User: How does a nanobody grip a helix where small alanines and greasy side chains lie among charged and polar ones? That is the problem at this site on a polymerase beta nucleotidyltransferase domain-containing protein from the Patescibacteria group.

Target: MSKLEKAFNLLTPKLSEAERAERMAIAVSVAQGLVNDPEWSGWITGIYVFGSTVKGKARKGSDIDLAIRTKQDFFFGMDFSFNHHRLSEDIEAAKAQLGINPKLKINPQIVAESWLANPDGQNNAEFLKELLETGILIYEK

Starting nanobody: QVQLQESGGGLVQAGGSLRLSCAASGNPFLLRAMGWYRQAPGKEREFVAAIIGTRYTMYADSVKGRFTISRDNAKNTVYLQMNSLKPEDTAVYYCASIRWGYWGQGTQVTVSS

Predicted complex (target, then binder):
């Protein structure tokens, strides 16, 4: 097995700090596109970057993970899967408009303000606590 | 769209300090992710520091603990505080709007031994 094959078979290298900064800048640009959209601007109160990008664990193939903080009434009587799909489509449109590589996945996760105010009362308490501890707020209304 | 102008460079002895400033103007959409880069003679431009939003900061390993990036949003100004300077920090320092291709003209920092 060649030295090139051994290096390839180990691990995809982690992003440099420069590459992480580029990812954060991309996230900020997409977030601004979302909050400028009238369909979402009334509901979105904040956007965080979380996950491997902010923990220094991201690799070239890693997603950018966004937590979209919304008003509590965003969820009343709604189809969560439909709103997630709609939001993902709008993210893809923003990427295209901004000239962002279509293969770079940007994965939204919708979180309610009230969940972040009381994480222990929620089924996803561990995620919410980690978001509050390590997530980077890139937009706030 | 965006205009960036660096200042604060100069000649300093090893162990000394300098503070660089980057006055920014233009579309605030493009100014939310700002950075400092540097280019030494005969080398490629390299990342130094970034500030995302108001306070999330990132640094190249070679400058961690010695350099601090900050910003004053009221003045649209980004700063790079450089302490414990070494001769290998000698370079032209550039302010940038990260990803968007807007750069200042650069300011020379020369660290003598």
């Amino acid at each position: 097995m060649s030295k090139l094959e051994k290096a390839f078979n180990l691990l995809t290298p982690k992003l440099s700090e420069a590459e992480r900064a580029e990812r954060m800048a991309i996230a900020v640009s997409v977030a601004q596109g979302l909050v400028n959209d009238p369909e979402w601007s009334g509901w979105i109160t904040g956007i965080y970057v979380f996950g491997s990008t902010v923990k220094g664990k991201a690799r070239k193939g890693s997603d950018i993970d966004l937590a979209i903080r919304t008003k509590q009434d965003f969820f009343f009587g709604m189809d969560f899967s439909f709103n997630h799909h709609r939001l993902s489509e709008d993210i893809e449109a923003a990427k295209a408009q901004l000239g962002i590589n279509p293969k770079l996945k940007i994965n939204p996760q919708i979180v309610a303000e009230s969940w972040l105010a009381n994480p222990d009362g929620q089924n996803n308490a561990e995620f919410l606590k980690e978001l509050l501890e390590t997530g980077i707020l890139i937009y706030e209304k | 769209q965006v205009q960036l102008q660096e200042s604060g460079g100069g000649l300093v002895q090893a162990g000394g300090s300098l503070r660089l400033s980057c006055a920014a103007s233009g579309n605030p959409f493009l100014l939310r992710a700002m950075g400092w880069y540097r280019q030494a003679p005969g080398k490629e431009r390299e990342f130094v520091a970034a500030i995302i939003g108001t306070r999330y900061t990132m640094y190249a390993d070679s400058v961690k603990g010695r350099f601090t990036i900050s910003r004053d949003n009221a003045k649209n100004t980004v700063y790079l505080q450089m302490n414990s300077l070494k001769p290998e920090d000698t370079a032209v320092y550039y302010c940038a709007s990260i990803r968007w291709g807007y750069w200042g003209q650069g300011t020379q920092v020369t660290v003598s031994s």

Advisor: It has to match both shape and polarity. All structures and binding effects here are computed, not measured. Numbering runs sequentially along each chain, without an antibody scheme. Each candidate mutates the nanobody and is compared with the running best, initially the starting design.

User: Phe29 in CDR1 rests on the target's Ser29 and Gln32. Tyr56 in CDR2 hydrogen-bonds to target Arg20 and touches Met24 and Ile136. Would Phe29→Asp with Tyr56→Trp leave binding unaffected?

Advisor: No, predicted binding drops sharply. No reliable bound arrangement emerges, so contacts cannot say whether the new charge or the larger ring is responsible.

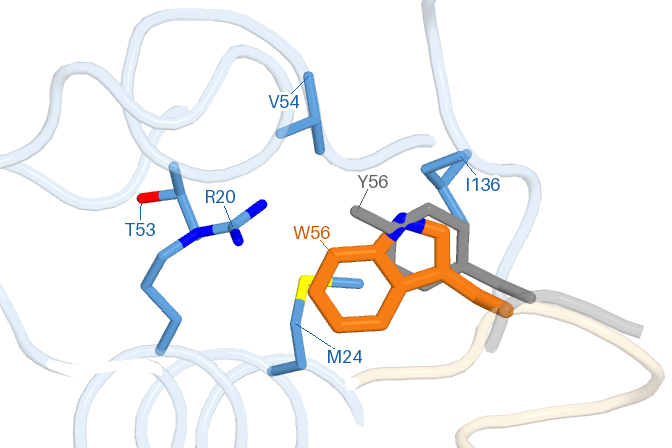
Tyr56→Trp near target Arg20, Met24 and Ile136, with the old side chain gray, the new one orange and target residues blue. The close-ups each come from a single predicted structure, whose polar contacts are dashed; the discussion ignores those that don't recur across predictions.

User: Arg32 in CDR1 touches target Val28, while Trp100 in CDR3 lies against target Ser29 and Leu98. Is Arg32→Pro with Trp100→Phe deleterious?

Advisor: No, it is predicted to be neutral, and neither is kept. Proline reaches the target's Val28 and Gln32, while phenylalanine retains only Leu98. Gain and loss may cancel.

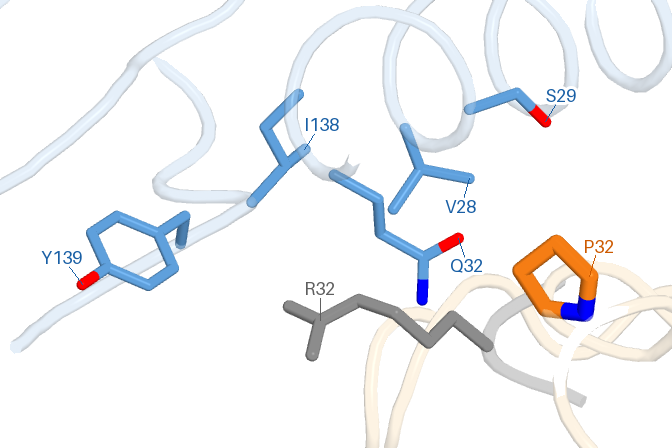
Arg32→Pro near target Val28, Ser29 and Gln32.

User: If we introduced Phe29→Ile alone, at the contact with target Ser29 and Gln32, should we expect improvement?

Advisor: Yes, improvement is expected, and this becomes the running best. Ile29 keeps both contacts and adds a backbone hydrogen bond to target Ser29. Binder Trp100 also bonds to that serine and reaches target Ile100, though binder Arg99 loses a hydrogen bond. The smaller side chain probably lets the loop settle closer.

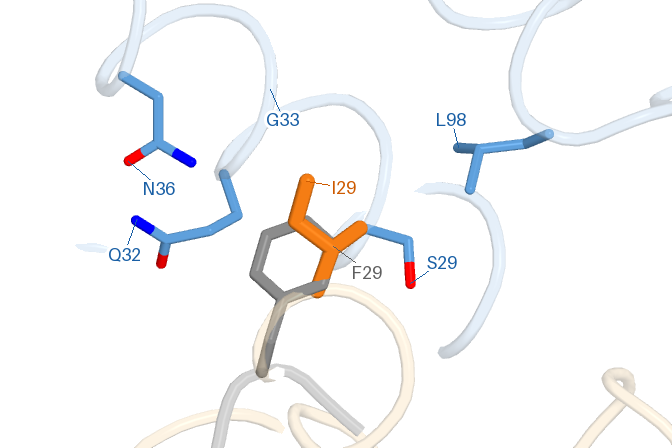
Phe29→Ile near target Ser29, Gln32 and Asn36.

User: Ile52 in CDR2 sits against target Met24 and Val28. Is Ile52→Tyr bad news for binding?

Advisor: Yes, predicted binding suffers badly. Tyrosine adds contacts with target Ala21 and Ala25 and bonds to the Ala21 backbone, but binder Asp61 ends up near the like-charged target Glu17. The ring may be wedging the nanobody into a poorer position.

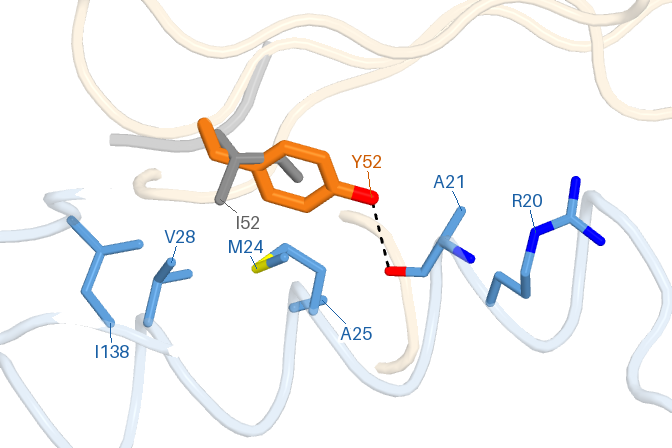
Ile52→Tyr near target Ala21, Met24, Ala25 and Val28.

User: Would Ile52→Phe, against the same Met24 and Val28, leave binding unchanged?

Advisor: No, predicted binding falls steeply. Phenylalanine touches target Ala21, Met24 and Ala25, and binder Asp61 again approaches Glu17. Both rings fare poorly, which implicates bulk more than the hydroxyl.

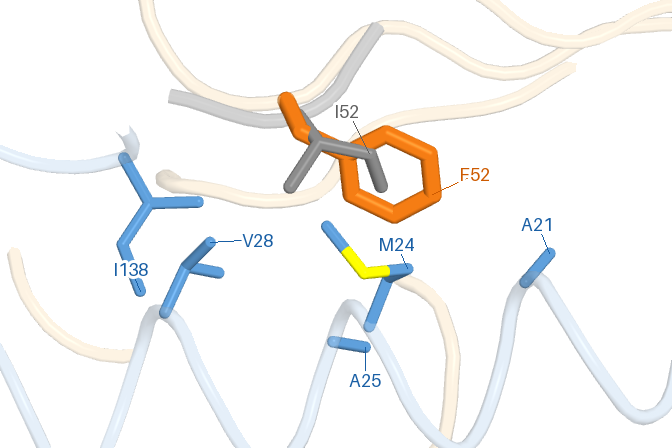
Ile52→Phe near target Ala21, Met24 and Ala25.

User: Ala33 in CDR1 touches target Ala25. Trp100 now contacts target Ile26, Ser29, Leu98 and Ile100. Is Ala33→Val with Trp100→Ser harmful?

Advisor: Yes, it is predicted to be harmful. Valine still touches Ala25, but serine makes no lasting contact, the nanobody shifts, and Ile29 leaves target Ser29. Uncovering a hydrophobic patch is a plausible cost, though valine may contribute.

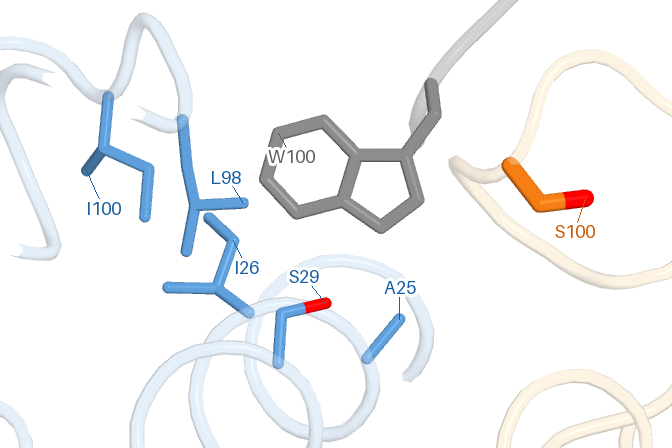
Trp100→Ser near target Ile26, Ser29, Leu98 and Ile100.

User: Gly53 in CDR2 only grazes target Val28 and Ile138. With Gly53→Leu, plus Ala33→Thr beside target Ala25, should the binder improve?

Advisor: No, expect a decline. Threonine touches target Ala25 and Val28, and leucine meets Ile138, but Ile29 loses its hold on target Ser29. Added bulk at either position may lift CDR1 away.

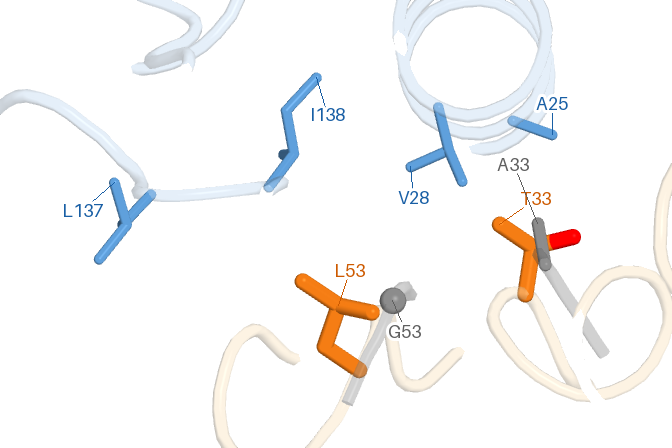
Ala33→Thr and Gly53→Leu near target Ala25, Val28 and Ile138.

User: Is Gly53→Leu bad news when paired with Tyr56→Ile, replacing the ring that bonds to target Arg20 and touches Met24 and Ile136?

Advisor: Yes, modelled binding suffers. Leucine reaches target Val28 and Ile138, and isoleucine keeps Met24 and Ile136 but not the Arg20 bond. Ile29 loses target Ser29 and Gln32. These losses apparently outweigh a new salt bridge from binder Arg99 to target Glu22.

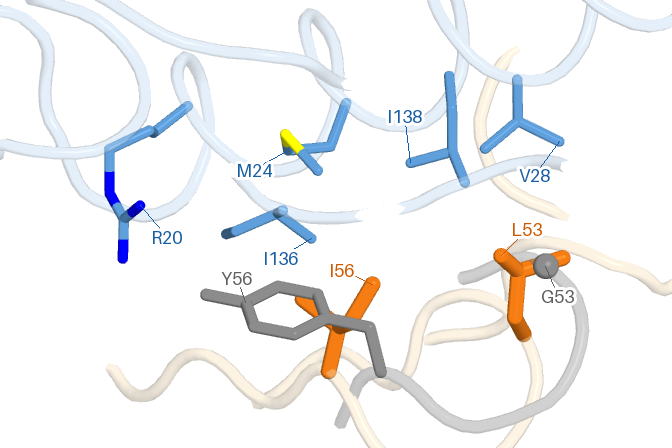
Tyr56→Ile and Gly53→Leu near target Arg20, Met24, Val28, Ile136 and Ile138.

User: Arg99 in CDR3 lies against target Glu22 and Ile26. Would Arg99→Ala, with Gly53→Thr beside target Val28 and Ile138, leave binding unaffected?

Advisor: No, predicted binding rises, and both join the running best. Threonine rests on target Ile138, and alanine retains Glu22. Threonine may fill a gap without crowding, or shedding a long, flexible arginine may help; the pair does not separate these explanations.

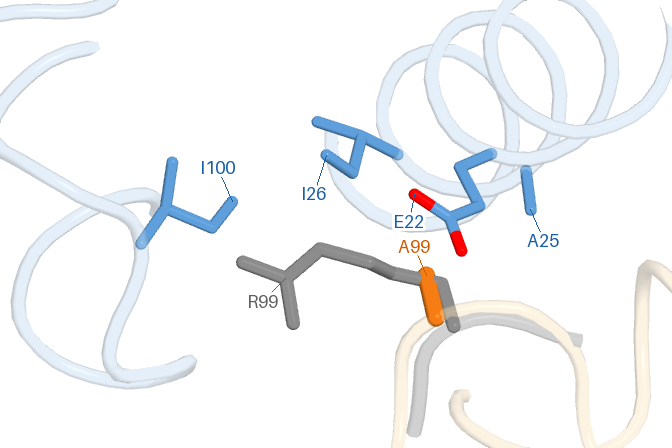
Arg99→Ala near target Glu22, Ala25 and Ile26.

User: Thr53 now touches target Ile138, and Tyr56 touches Met24 and Ile136. Is Thr53→Leu with Tyr56→Met deleterious?

Advisor: Yes, strongly so in the prediction. Both keep those contacts, and leucine adds target Val28, but Ile29 loses its bond to target Ser29. That bond disappears in each candidate carrying Leu53, suggesting crowding, although leucine is never tested alone.

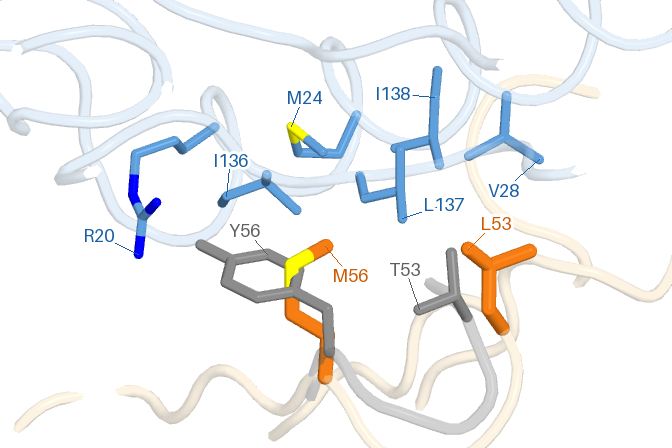
Tyr56→Met and Thr53→Leu near target Met24, Val28, Ile136 and Ile138.

User: Ala33 touches target Ala25, and Ala99 touches target Glu22. Should we expect improvement from Ala33→Val with Ala99→Arg?

Advisor: No, expect a large decline. Valine adds target Val28, while arginine trades Glu22 for Ile26 and a bond to the target's Leu98 backbone. Ile29 leaves target Ser29, and Trp100 loses Ile26. Either larger side chain could be holding the loops off the helix.

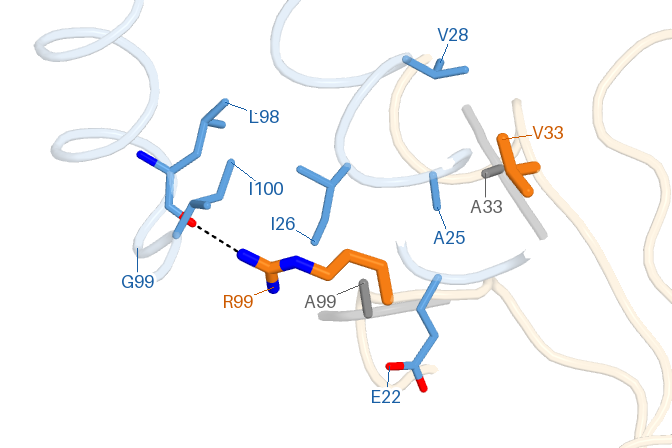
Ala99→Arg and Ala33→Val near target Glu22, Ala25, Ile26, Val28 and Leu98.

User: Leu30 in CDR1 just brushes target Leu98. Is Leu30→Tyr bad news alongside Tyr56→Trp, at the contact with target Met24 and Ile136?

Advisor: Yes, predicted binding suffers greatly. The new tyrosine rests on target Leu98, and tryptophan keeps both contacts, so the contacts do not explain the drop.

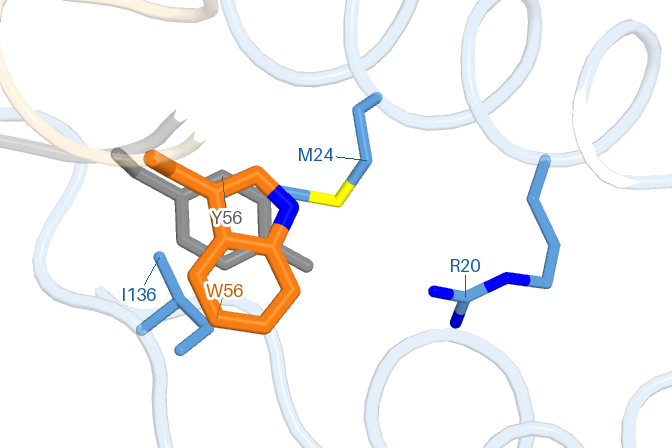
Tyr56→Trp near target Arg20, Met24 and Ile136.

User: Would Tyr56→His alone, against target Met24 and Ile136, leave binding as it is?

Advisor: No, predicted binding drops. Histidine keeps Ile136 but loses Met24. Tyrosine's size and shape seem to suit this spot, and this single mutation is the clearest evidence.

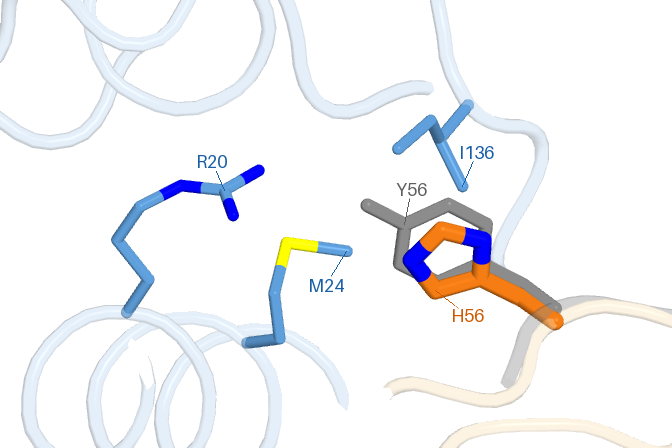
Tyr56→His near target Arg20, Met24 and Ile136.

User: Thr54 in CDR2 has no stable target contact. Trp100 touches target Ile26, Leu98 and Ile100 and bonds to Ser29. Is Thr54→Glu with Trp100→Phe harmful?

Advisor: No, it is predicted to be advantageous, and both enter the running best. Glu54 makes no stable contact either. Phenylalanine lies against target Ser29, Leu98 and Ile100, while binder Ala99 picks up Ile26. The smaller ring may fit better beside alanine, but it was part of a neutral pair earlier, and glutamate could act indirectly.

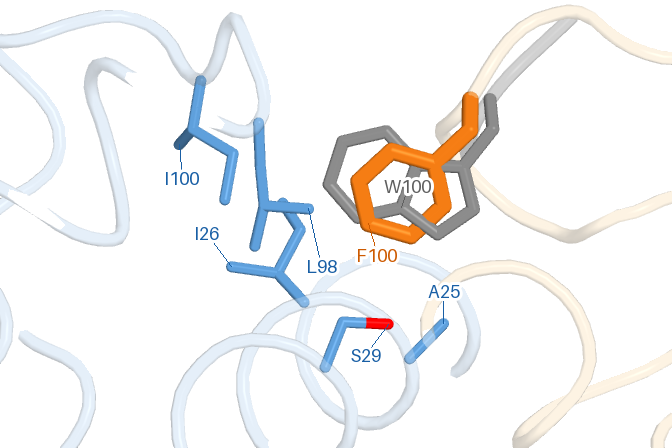
Trp100→Phe near target Ile26, Ser29, Leu98 and Ile100.

User: Gly101 in CDR3 makes no lasting target contact. Should Gly101→Asn improve the binder?

Advisor: No, expect no meaningful change, presumably because asparagine does not engage the target either. Glycine stays.

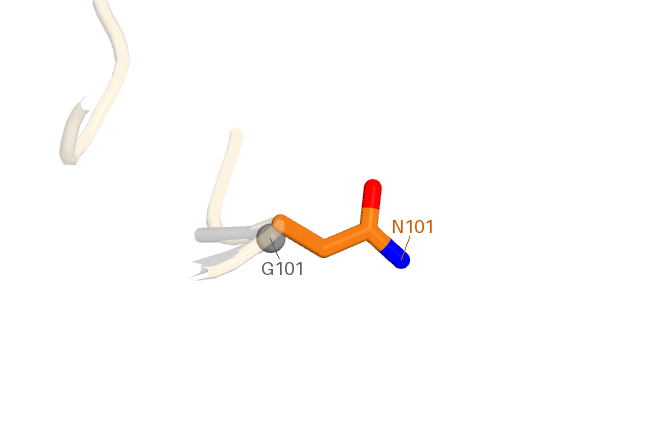
Gly101→Asn, with no target residue close enough to draw.

User: Which design is best overall?

Advisor: The one carrying Phe29→Ile, Gly53→Thr, Thr54→Glu, Arg99→Ala and Trp100→Phe. Its predicted binding is far better than the start's, and its interface is modelled with confidence.

Final nanobody: QVQLQESGGGLVQAGGSLRLSCAASGNPILLRAMGWYRQAPGKEREFVAAIITERYTMYADSVKGRFTISRDNAKNTVYLQMNSLKPEDTAVYYCASIAFGYWGQGTQVTVSS

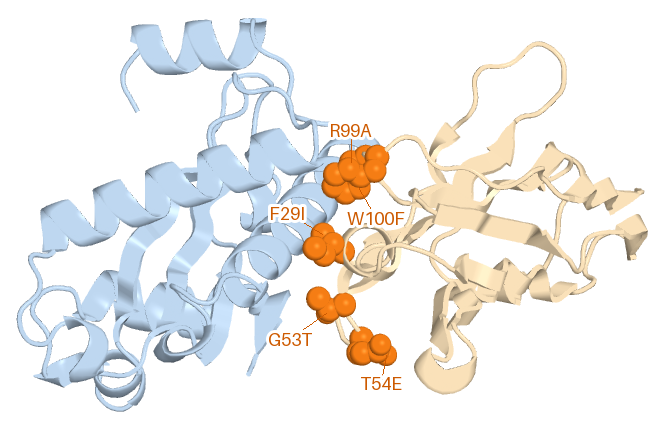
The final complex, with the target pale blue, the binder pale orange and side chains that differ from the start as orange spheres.

User: What does this target want from a binder?

Advisor: The predictions favor a close, largely hydrophobic fit along the helix. In CDR1, that means Ile29 with its backbone bonded to target Ser29, Arg32 against target Val28 and Gln32, and a small Ala33 over target Ala25.

In CDR2, they favor a branched aliphatic Ile52 on target Met24, a modest Thr53 on Ile138, and Tyr56 covering Met24 and Ile136 while bonding to Arg20. Binder Phe47 and Met58, never varied, cover the helix around target Glu17 and Ala21.

In CDR3, Ile98 and a small Ala99 meet target Glu22, while an aromatic ring at 100 covers target Leu98 and Ile100.

The predictions argue against rings at binder position 52 and against replacing Tyr56. On the weaker evidence of paired mutations, they also disfavor enlarging Ala33, leucine at 53, arginine at 99 and serine at 100. Extra contacts tend not to pay when they pull Ile29 off the target or bring like charges together.